User: The target is a glyoxalase from Actinomycetota: MASPLAVVFDCHEPRRLAAFWRELVGGGIEPATEGDDWVGLRDVPVFGHLGFQKVPEGKAVKNRVHVDLDVADIAIAVDSSRALGASVVGDVVEEPTNWFQVMRDPEGNEFCFILRKSRLVL

The starting nanobody, numbered sequentially along its chain, is: QLQLVETGGGLVKPGGSLRLSCVVSGFTIDDYAMAWVRQAPGKELEWVSTIHELFDIIYYEDSVRGRFTISTDNAKNTLYLQMSSLKPEDTAVYYCARRGGSVLTGGGYYDPWGQGTQVTVSS

A model of the two together, with the target as the first chain:
């Protein structure tokens, strides 16, 4: 049985993308040992490690894997992440158990803010 | 291992100027949101200013905007607060701190903190 080690983002600017995700999900940026081609983010709640690997190619199509982030307030989350370079995709969508907002990070990777309706039950 | 050391505080007359410095070791300050926070005698901690160099983010608390300037020197891994037009109500212990946690959880926290430097504005 394999054990999870990290989730890795291929990107053009590892240092900048790591700082973006750190502001959203916490954790600590690992000191670089060999230039800027790899940056690690350790001690991330739930995820453990996020990796940021420099690649020459850009994003061509919608990602088929994305991160969902549980939030208490979608509007505040959107505003905070946009200040860091995120962008909004479409409108907030309501589902039976939650609302969600599709976002893109500074490298164009889709992710979602999720407000679960169970948070609002007394 | 992580260390933030503030200097530059002192006694100054109203209208005067001071420059606070915070020398950081153990992490690269430009990769994080860095802040100045102050505590006046008998009062709660009050946020003063934040900088995140990688994102070109600078914010000031309303009462200091136009009088204080936050900046960094990446070569020295040092955070600064240039204070001018100082008023008696600016009297406080000033701390530099790294913003921790997630902006998404209703506010971050500060970790690590410096020891603080005293600023006293008095006739």
């Amino acid at each position: 049985m394999a054990s999870p080690l990290a989730v890795v983002f291929d990107c053009h600017e590892p240092r900048r993308l790591a700082a973006f995700w750190r502001e959203l999900v916490g954790g600590g940026i690992e000191p670089a040992t060999e230039g800027d081609d790899w940056v690690g983010l350790r001690d991330v709640p739930v995820f453990g490690h996020l990796g940021f690997q420099k690649v020459p190619e850009g994003k061509a199509v919608k990602n088929r894997v994305h991160v969902d982030l549980d939030v208490a307030d979608i509007a505040i989350a959107v505003d905070s992440s946009r200040a860091l370079g995120a962008s909004v995709v479409g409108d907030v969508v309501e589902e039976p158990t939650n609302w969600f907002q599709v976002m893109r990070d500074p490298e164009g990777n889709e992710f979602c803010f999720i407000l679960r309706k169970s948070r609002l039950v007394l | 291992q992580l260390q933030l050391v503030e200097t530059g505080g002192g006694l100054v007359k109203p209208g005067g100027s001071l420059r606070l410095s915070c020398v950081v070791s153990g992490f690269t300050i430009d990769d994080y949101a860095m802040a100045w926070v102050r505590q006046a005698p008998g009062k709660e901690l009050e946020w003063v200013s934040t900088i995140h160099e990688l994102f070109d983010i600078i914010y000031y608390e309303d009462s200091v905007r136009g009088r204080f300037t936050i900046s960094t020197d990446n070569a020295k891994n040092t955070l600064y607060l240039q204070m001018s037009s100082l008023k008696p109500e600016d009297t406080a212990v000033y701390y530099c701190a790294r913003r921790g946690g997630s902006v998404l959880t209703g506010g971050g926290y500060y970790d690590p903190w410096g020891q603080g430097t005293q600023v006293t504005v008095s006739s």

Every structure and binding outcome here is predicted rather than measured.

What happens in the first round, with arginine in place of the binder's Phe55 and glutamate in place of its Gly100?

Advisor: Predicted affinity decreases sharply, and the variant has no reliable placement on the target. Phe55, in CDR2, rests against the target's helical residues Arg16, Ala19, Phe20 and Leu84. Arginine would bring charge into that largely nonpolar patch, beside another arginine. Glutamate might also crowd CDR3, where Gly100 grazes target Arg22, so either mutation could be responsible.

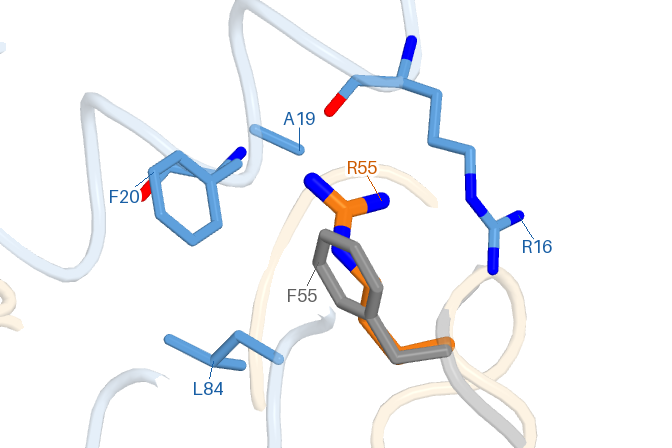
Arginine (orange) in place of Phe55 (gray), laid onto the earlier pose, with target Arg16, Ala19, Phe20 and Leu84 (blue). Each close-up shows one of several predicted models, with close polar atoms joined by dashes; the description keeps to bonds found in a majority of the models.

User: What about glycine in place of Phe55 and leucine in place of Gly101?

Advisor: This is expected to be a much weaker binder than the start, with no dependable pose. Glycine removes the side chain covering the nonpolar patch. In CDR3, Gly101 lies close to target Arg22, Glu23 and Gly26, where leucine may not fit. The two effects cannot be separated here.

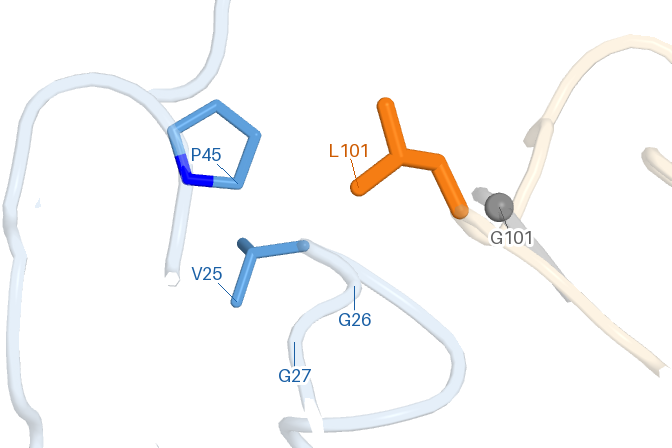
Leucine in place of Gly101, with target Val25, Gly26, Gly27 and Pro45.

User: And threonine in place of Gly100, alone?

Advisor: Predicted affinity decreases, so the start remains the running best. Gly100 only brushes target Arg22, and the variant's placement is too uncertain to reveal new contacts. A branched side chain may restrict a loop shape that glycine allows in this design.

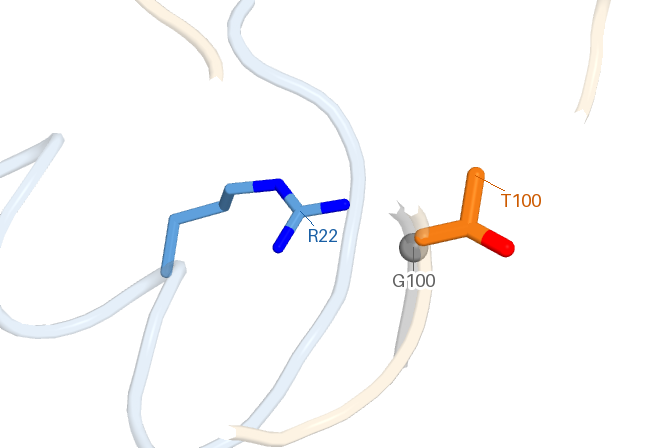
Threonine in place of Gly100, with target Arg22.

User: How about lysine in place of Arg98 and phenylalanine in place of Leu104?

Advisor: This CDR3 pair is expected to give a far weaker binder, and no convincing complex emerges. Arg98 sits near the like charge of target Arg22, a repulsion lysine would preserve. Leu104 nestles among target Leu24, Leu69, Val71, Ala77 and Phe113. A rigid ring may be too bulky for that hydrophobic pocket, though the lysine could contribute too.

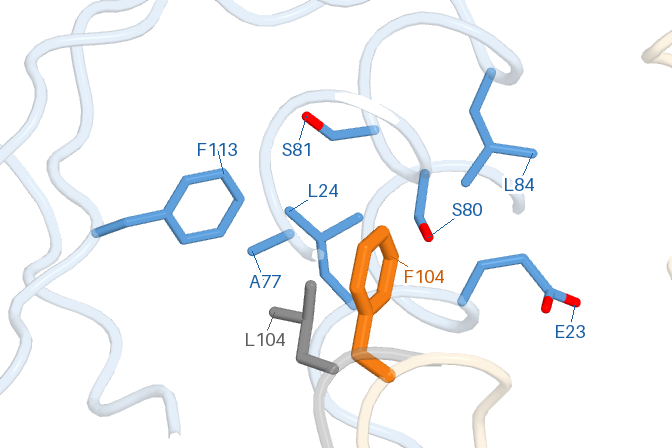
Phenylalanine in place of Leu104, with target residues including Leu24, Ala77, Ser80 and Phe113.

User: Suppose threonine in place of Gly100 comes with phenylalanine in place of Gly108?

Advisor: Predicted affinity increases, and both mutations enter the running best. Thr100 grazes target Arg22 as glycine does, while Phe108, also in CDR3, lightly touches target Arg22 and Glu23 where Gly108 has no consistent contact.

Nearby, binder Arg99 trades its backbone hydrogen bond to target Arg22 for a salt bridge with target Glu23. Binder Gly101 gains a backbone hydrogen bond to that arginine, and binder Arg98 no longer sits close to its charge, although binder Leu104 loses target Ala77. Since threonine alone is unfavorable, Phe108 makes the difference in this setting, perhaps by reshaping the loop.

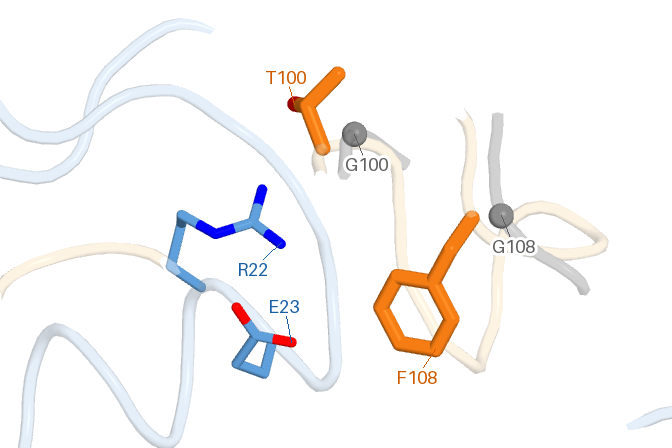
Threonine in place of Gly100 and phenylalanine in place of Gly108, with target Arg22 and Glu23.

User: What of valine in place of the binder's Ile29 and serine in place of Thr105?

Advisor: The variant is expected to be a stronger binder and becomes the running best. Position 29, in CDR1, has no lasting target contact either way, and Ser105, in CDR3, gives up threonine's faint contact with target Val25 and Pro45. Binder Val103 gains packing against target Ala77, while binder His52 eases off target Glu23. These contacts do not clearly explain the gain.

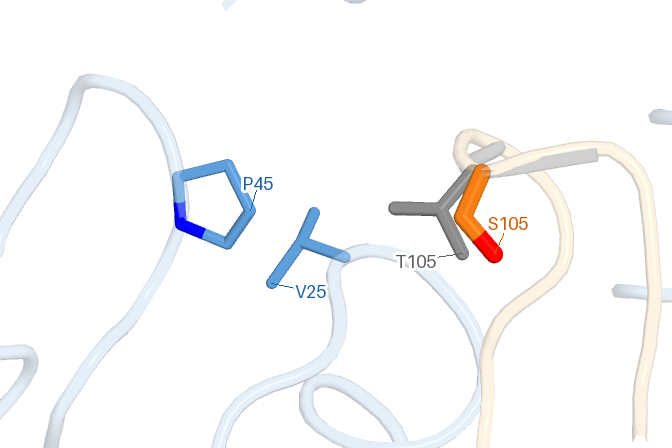
Serine in place of Thr105, with target Val25 and Pro45.

User: Next, tyrosine in place of Phe55 and lysine in place of Ser102?

Advisor: Predicted affinity decreases, and the nanobody docks differently. Tyr55 lies against target Val78, Asp79 and Arg82, away from phenylalanine's patch. In CDR3, Ser102's packing against target Val25 gives way to lysine's glancing contact with target Ile76 and Ser80. Either the added hydroxyl or the long charged side chain could disfavor the earlier arrangement.

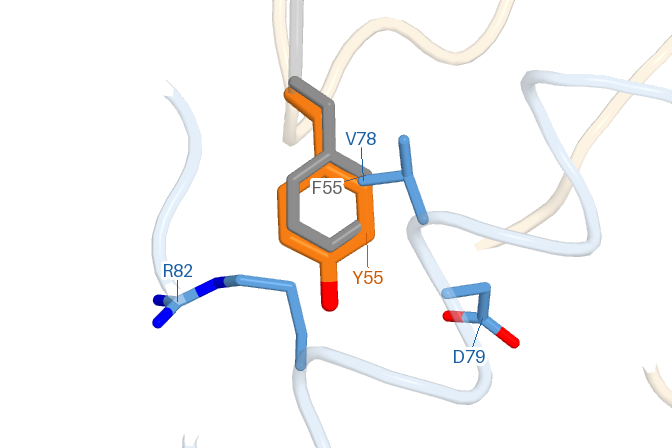
Tyrosine in place of Phe55, with the earlier binder laid onto the variant's pose beside target Val78, Asp79 and Arg82.

User: And tyrosine in place of Thr28, with phenylalanine in place of Tyr32?

Advisor: A much weaker binder is expected, with no trustworthy pose. In CDR1, Tyr32 leans on target Arg22 and hydrogen-bonds to the backbone of target Ile29. Phenylalanine lacks the hydroxyl for that bond, which is a plausible cost. However, Thr28 only skims target Arg15, and a large ring there might also interfere.

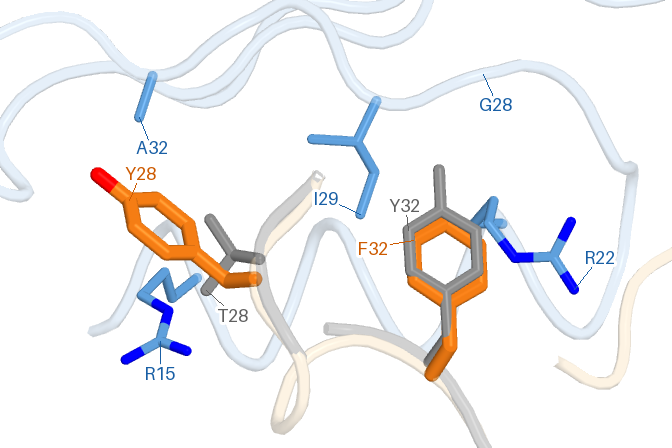
Phenylalanine in place of Tyr32 and tyrosine in place of Thr28, with target residues including Arg15, Arg22 and Ile29.

User: What does tyrosine in place of both Phe55 and Phe108 do?

Advisor: It greatly decreases predicted affinity and leaves the binding mode uncertain. Each ring gains a hydroxyl, one at the patch around target Ala19 and Phe20, the other near target Arg22 and Glu23. Burying a polar group without a partner is costly, which could explain why both Tyr55 variants fall behind, but neither isolates that mutation.

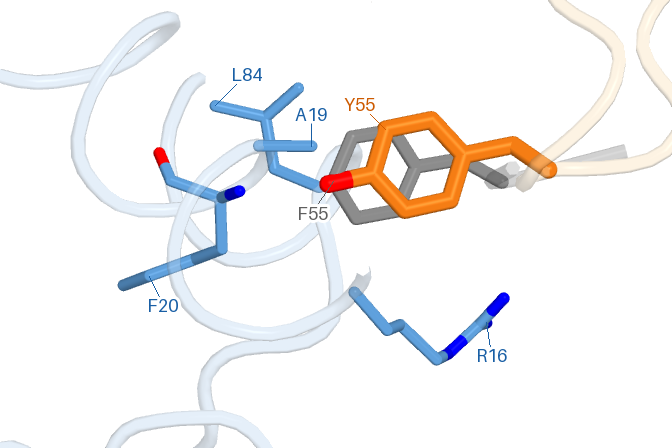
Tyrosine in place of Phe55, with target Arg16, Ala19, Phe20 and Leu84.

User: How do leucine in place of Ile57 and isoleucine in place of Ser102 fare?

Advisor: Together they are expected to make a weaker binder. Position 57, in CDR2, stays in light contact with target Ala83 and Leu84. Ile102 reaches beyond target Val25 to Arg22, Glu23 and Gly26, and binder Thr100 gains a backbone hydrogen bond to target Arg22. Binder Leu104 takes over packing against target Leu24 and Ala77 from its neighbor Val103, but loses its backbone hydrogen bond with Leu24. That loss may outweigh the added contact.

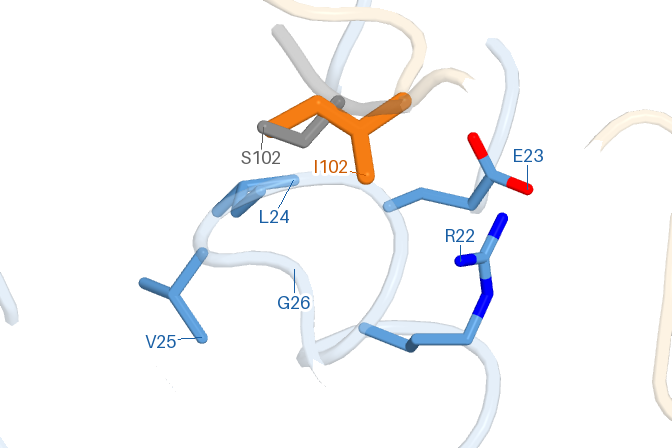
Isoleucine in place of Ser102, with target Arg22 through Gly26.

User: What about isoleucine in place of His52?

Advisor: Predicted affinity decreases steeply, and the nanobody cannot be placed with confidence. His52, in CDR2, makes only marginal contact with target Ala19 and Glu23, so lost packing hardly explains a drop this large. Its flat ring may fit a space that a branched side chain does not.

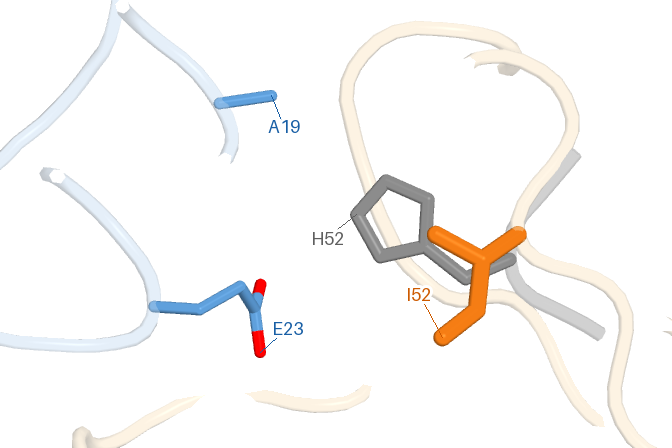
Isoleucine in place of His52, with target Ala19 and Glu23.

User: And lysine in place of Asp31?

Advisor: That is expected to be a far weaker binder, without a settled pose. Asp31, in CDR1, forms a salt bridge with target Arg15 and lies against target Ile29. Reversing the charge probably turns attraction to the arginine into repulsion.

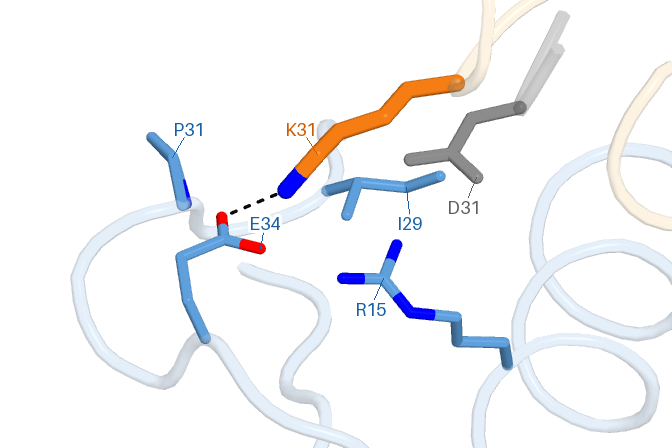
Lysine in place of Asp31, with target Arg15, Ile29, Pro31 and Glu34.

User: What follows from tyrosine in place of Gly101?

Advisor: A large decrease in predicted affinity, with no reliable complex to inspect. Gly101 brings the CDR3 backbone close enough to hydrogen-bond to target Arg22. A bulky side chain probably blocks that approach, consistent with the earlier round containing leucine here.

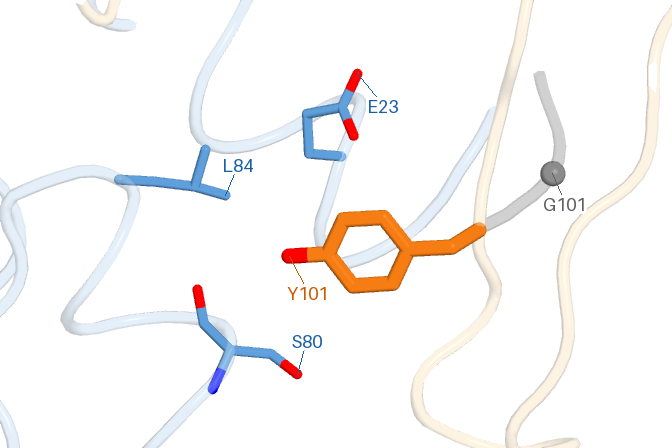
Tyrosine in place of Gly101, laid onto the earlier pose, with target Glu23, Ser80 and Leu84.

User: How about phenylalanine in place of His52 and lysine in place of Ile57?

Advisor: Predicted affinity is about unchanged, so the running best stays. Phe52 sits more fully against target Ala19 and Glu23 than histidine does, while Lys57 loses the light contact with target Ala83 and Leu84. Binder Val103 shifts from target Ala77 to Ser80. Another flat ring seems acceptable at 52, although a gain from one mutation could mask a loss from the other.

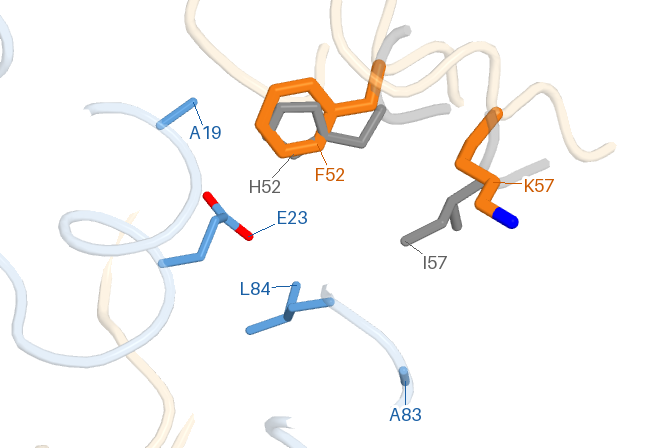
Phenylalanine in place of His52 and lysine in place of Ile57, with target Ala19, Glu23, Ala83 and Leu84.

User: And lysine in place of His52, with glutamine in place of Thr100?

Advisor: This variant is expected to be a much weaker binder, and its placement is unresolved. Lysine might seem suited to nearby target Glu23, but it lacks histidine's ring. Thr100 hydrogen-bonds to target Arg22 in the running best, and the longer glutamine may not reproduce that geometry. Either could account for the loss.

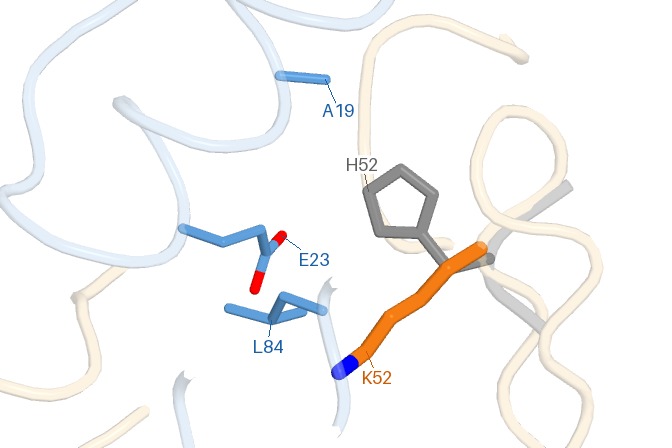
Lysine in place of His52, with target Ala19, Glu23 and Leu84.

User: What happens with leucine in place of Phe55 and alanine in place of Gly101?

Advisor: Predicted affinity holds roughly level, and the pair is not carried forward. Leu55 keeps the packing against target Ala19 and Phe20, but not Arg16 and Leu84. Binder His52 and Leu54 gain packing against target Glu23 and Arg16 respectively, and binder Ala33 gains a backbone hydrogen bond to that glutamate.

Ala101, however, merely skims target Arg22 through Gly26, without glycine's hydrogen bond. Binder Ser102 loses its packing against target Val25, and binder Val103 and Leu104 lose their backbone bonds with target Glu23 and Leu24. Gains around CDR2 may be cancelling losses in CDR3.

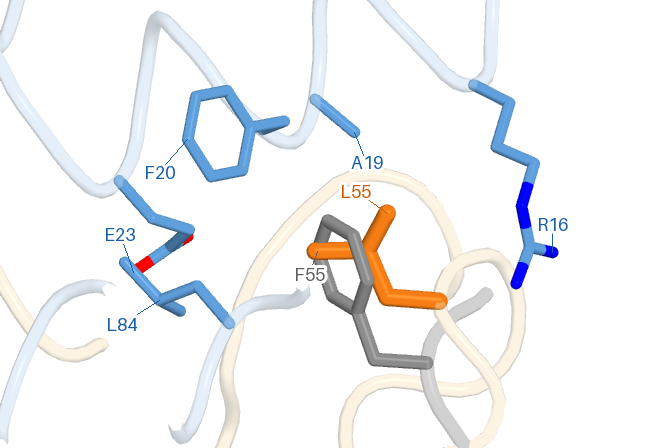
Leucine in place of Phe55, with target Arg16, Ala19, Phe20, Glu23 and Leu84.

User: What about asparagine in place of His52?

Advisor: Predicted affinity decreases greatly. Asn52 still brushes target Glu23 but no longer reaches target Ala19, a small change for so large an effect. Asparagine can mimic some of histidine's hydrogen bonding, so this result, alongside those with isoleucine, lysine and phenylalanine, suggests that the ring matters more than polarity.

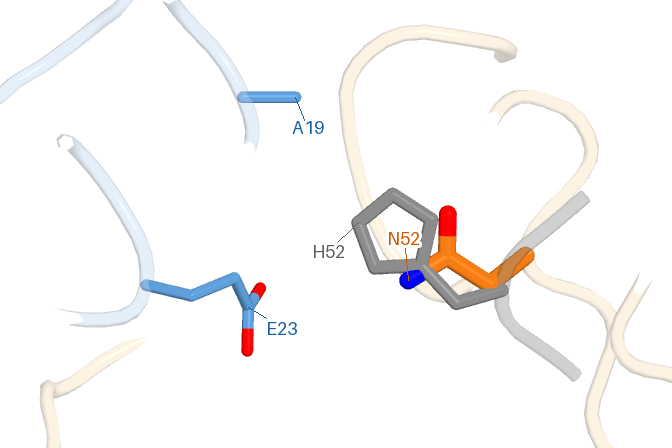
Asparagine in place of His52, with target Ala19 and Glu23.

User: And leucine in place of Phe55, alone?

Advisor: It is expected to be a much stronger binder and becomes the running best. Leu55 covers less of the patch than phenylalanine, resting against target Ala19 and Phe20, but its neighbors gain packing: binder His52, Leu54 and Ile57 meet target Glu23, Ala19 and Leu84 respectively. Binder Val103 loses target Ala77. A smaller side chain that is still hydrophobic may let CDR2 settle closer. The earlier Leu55 variant differs only by Ala101, so even a methyl group there erases the predicted gain.

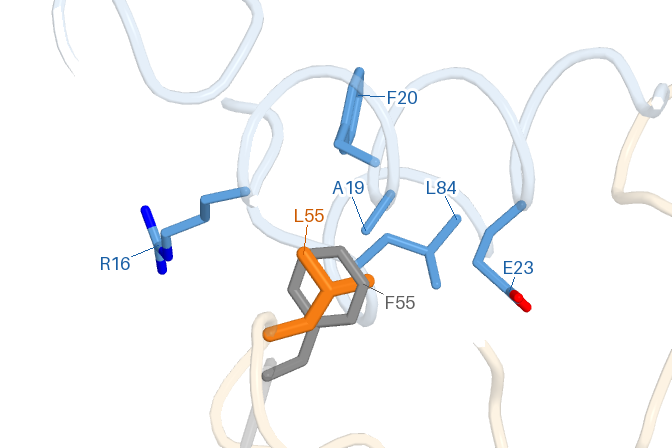
Leucine in place of Phe55, beside target Arg16, Ala19, Phe20, Glu23 and Leu84.

User: Which design is best overall, and what does this target want from a binder?

Advisor: The best carries Val29, Leu55, Thr100, Ser105 and Phe108. It is expected to be a far stronger binder than the start, and its interface is confidently predicted: QLQLVETGGGLVKPGGSLRLSCVVSGFTVDDYAMAWVRQAPGKELEWVSTIHELLDIIYYEDSVRGRFTISTDNAKNTLYLQMSSLKPEDTAVYYCARRTGSVLSGGFYYDPWGQGTQVTVSS

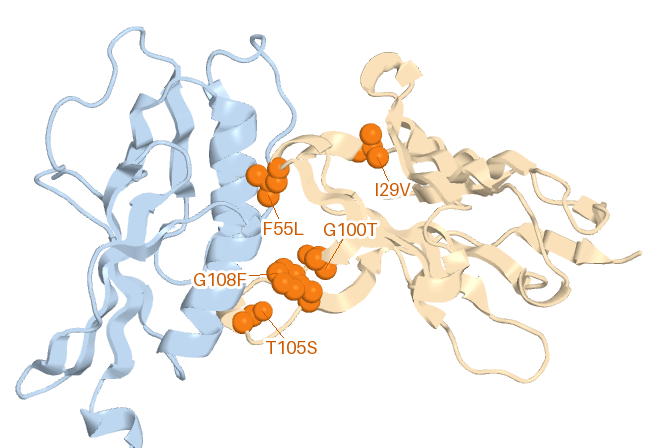
The whole final complex, with the target pale blue, the binder pale orange and side chains that differ from the start as orange spheres.

The predictions favor a binder that engages the target's helical stretch from Arg15 to Val25 with all three loops. In CDR1, they favor a negative charge at 31 facing target Arg15 and, less certainly, tyrosine at 32 to bond with the backbone of target Ile29. In CDR2, they favor a flat ring at 52 beside target Glu23, and leucine at 55 against target Ala19 and Phe20.

In CDR3, the favored arrangement pairs Arg99 with target Glu23 and keeps glycine at 101, with backbone hydrogen bonds running along target Arg22, Glu23 and Leu24. The binder's aliphatic Val103 and Leu104 cover the surface around target Leu24, Val25 and Leu69, and its Thr100 is favored when accompanied by Phe108.

The clearest things to avoid in the binder are a positive charge at 31, isoleucine or asparagine at 52, and anything larger than glycine at 101. Paired mutations also argue, more tentatively, against arginine, glycine or tyrosine at 55, larger residues at 102 and phenylalanine at 104.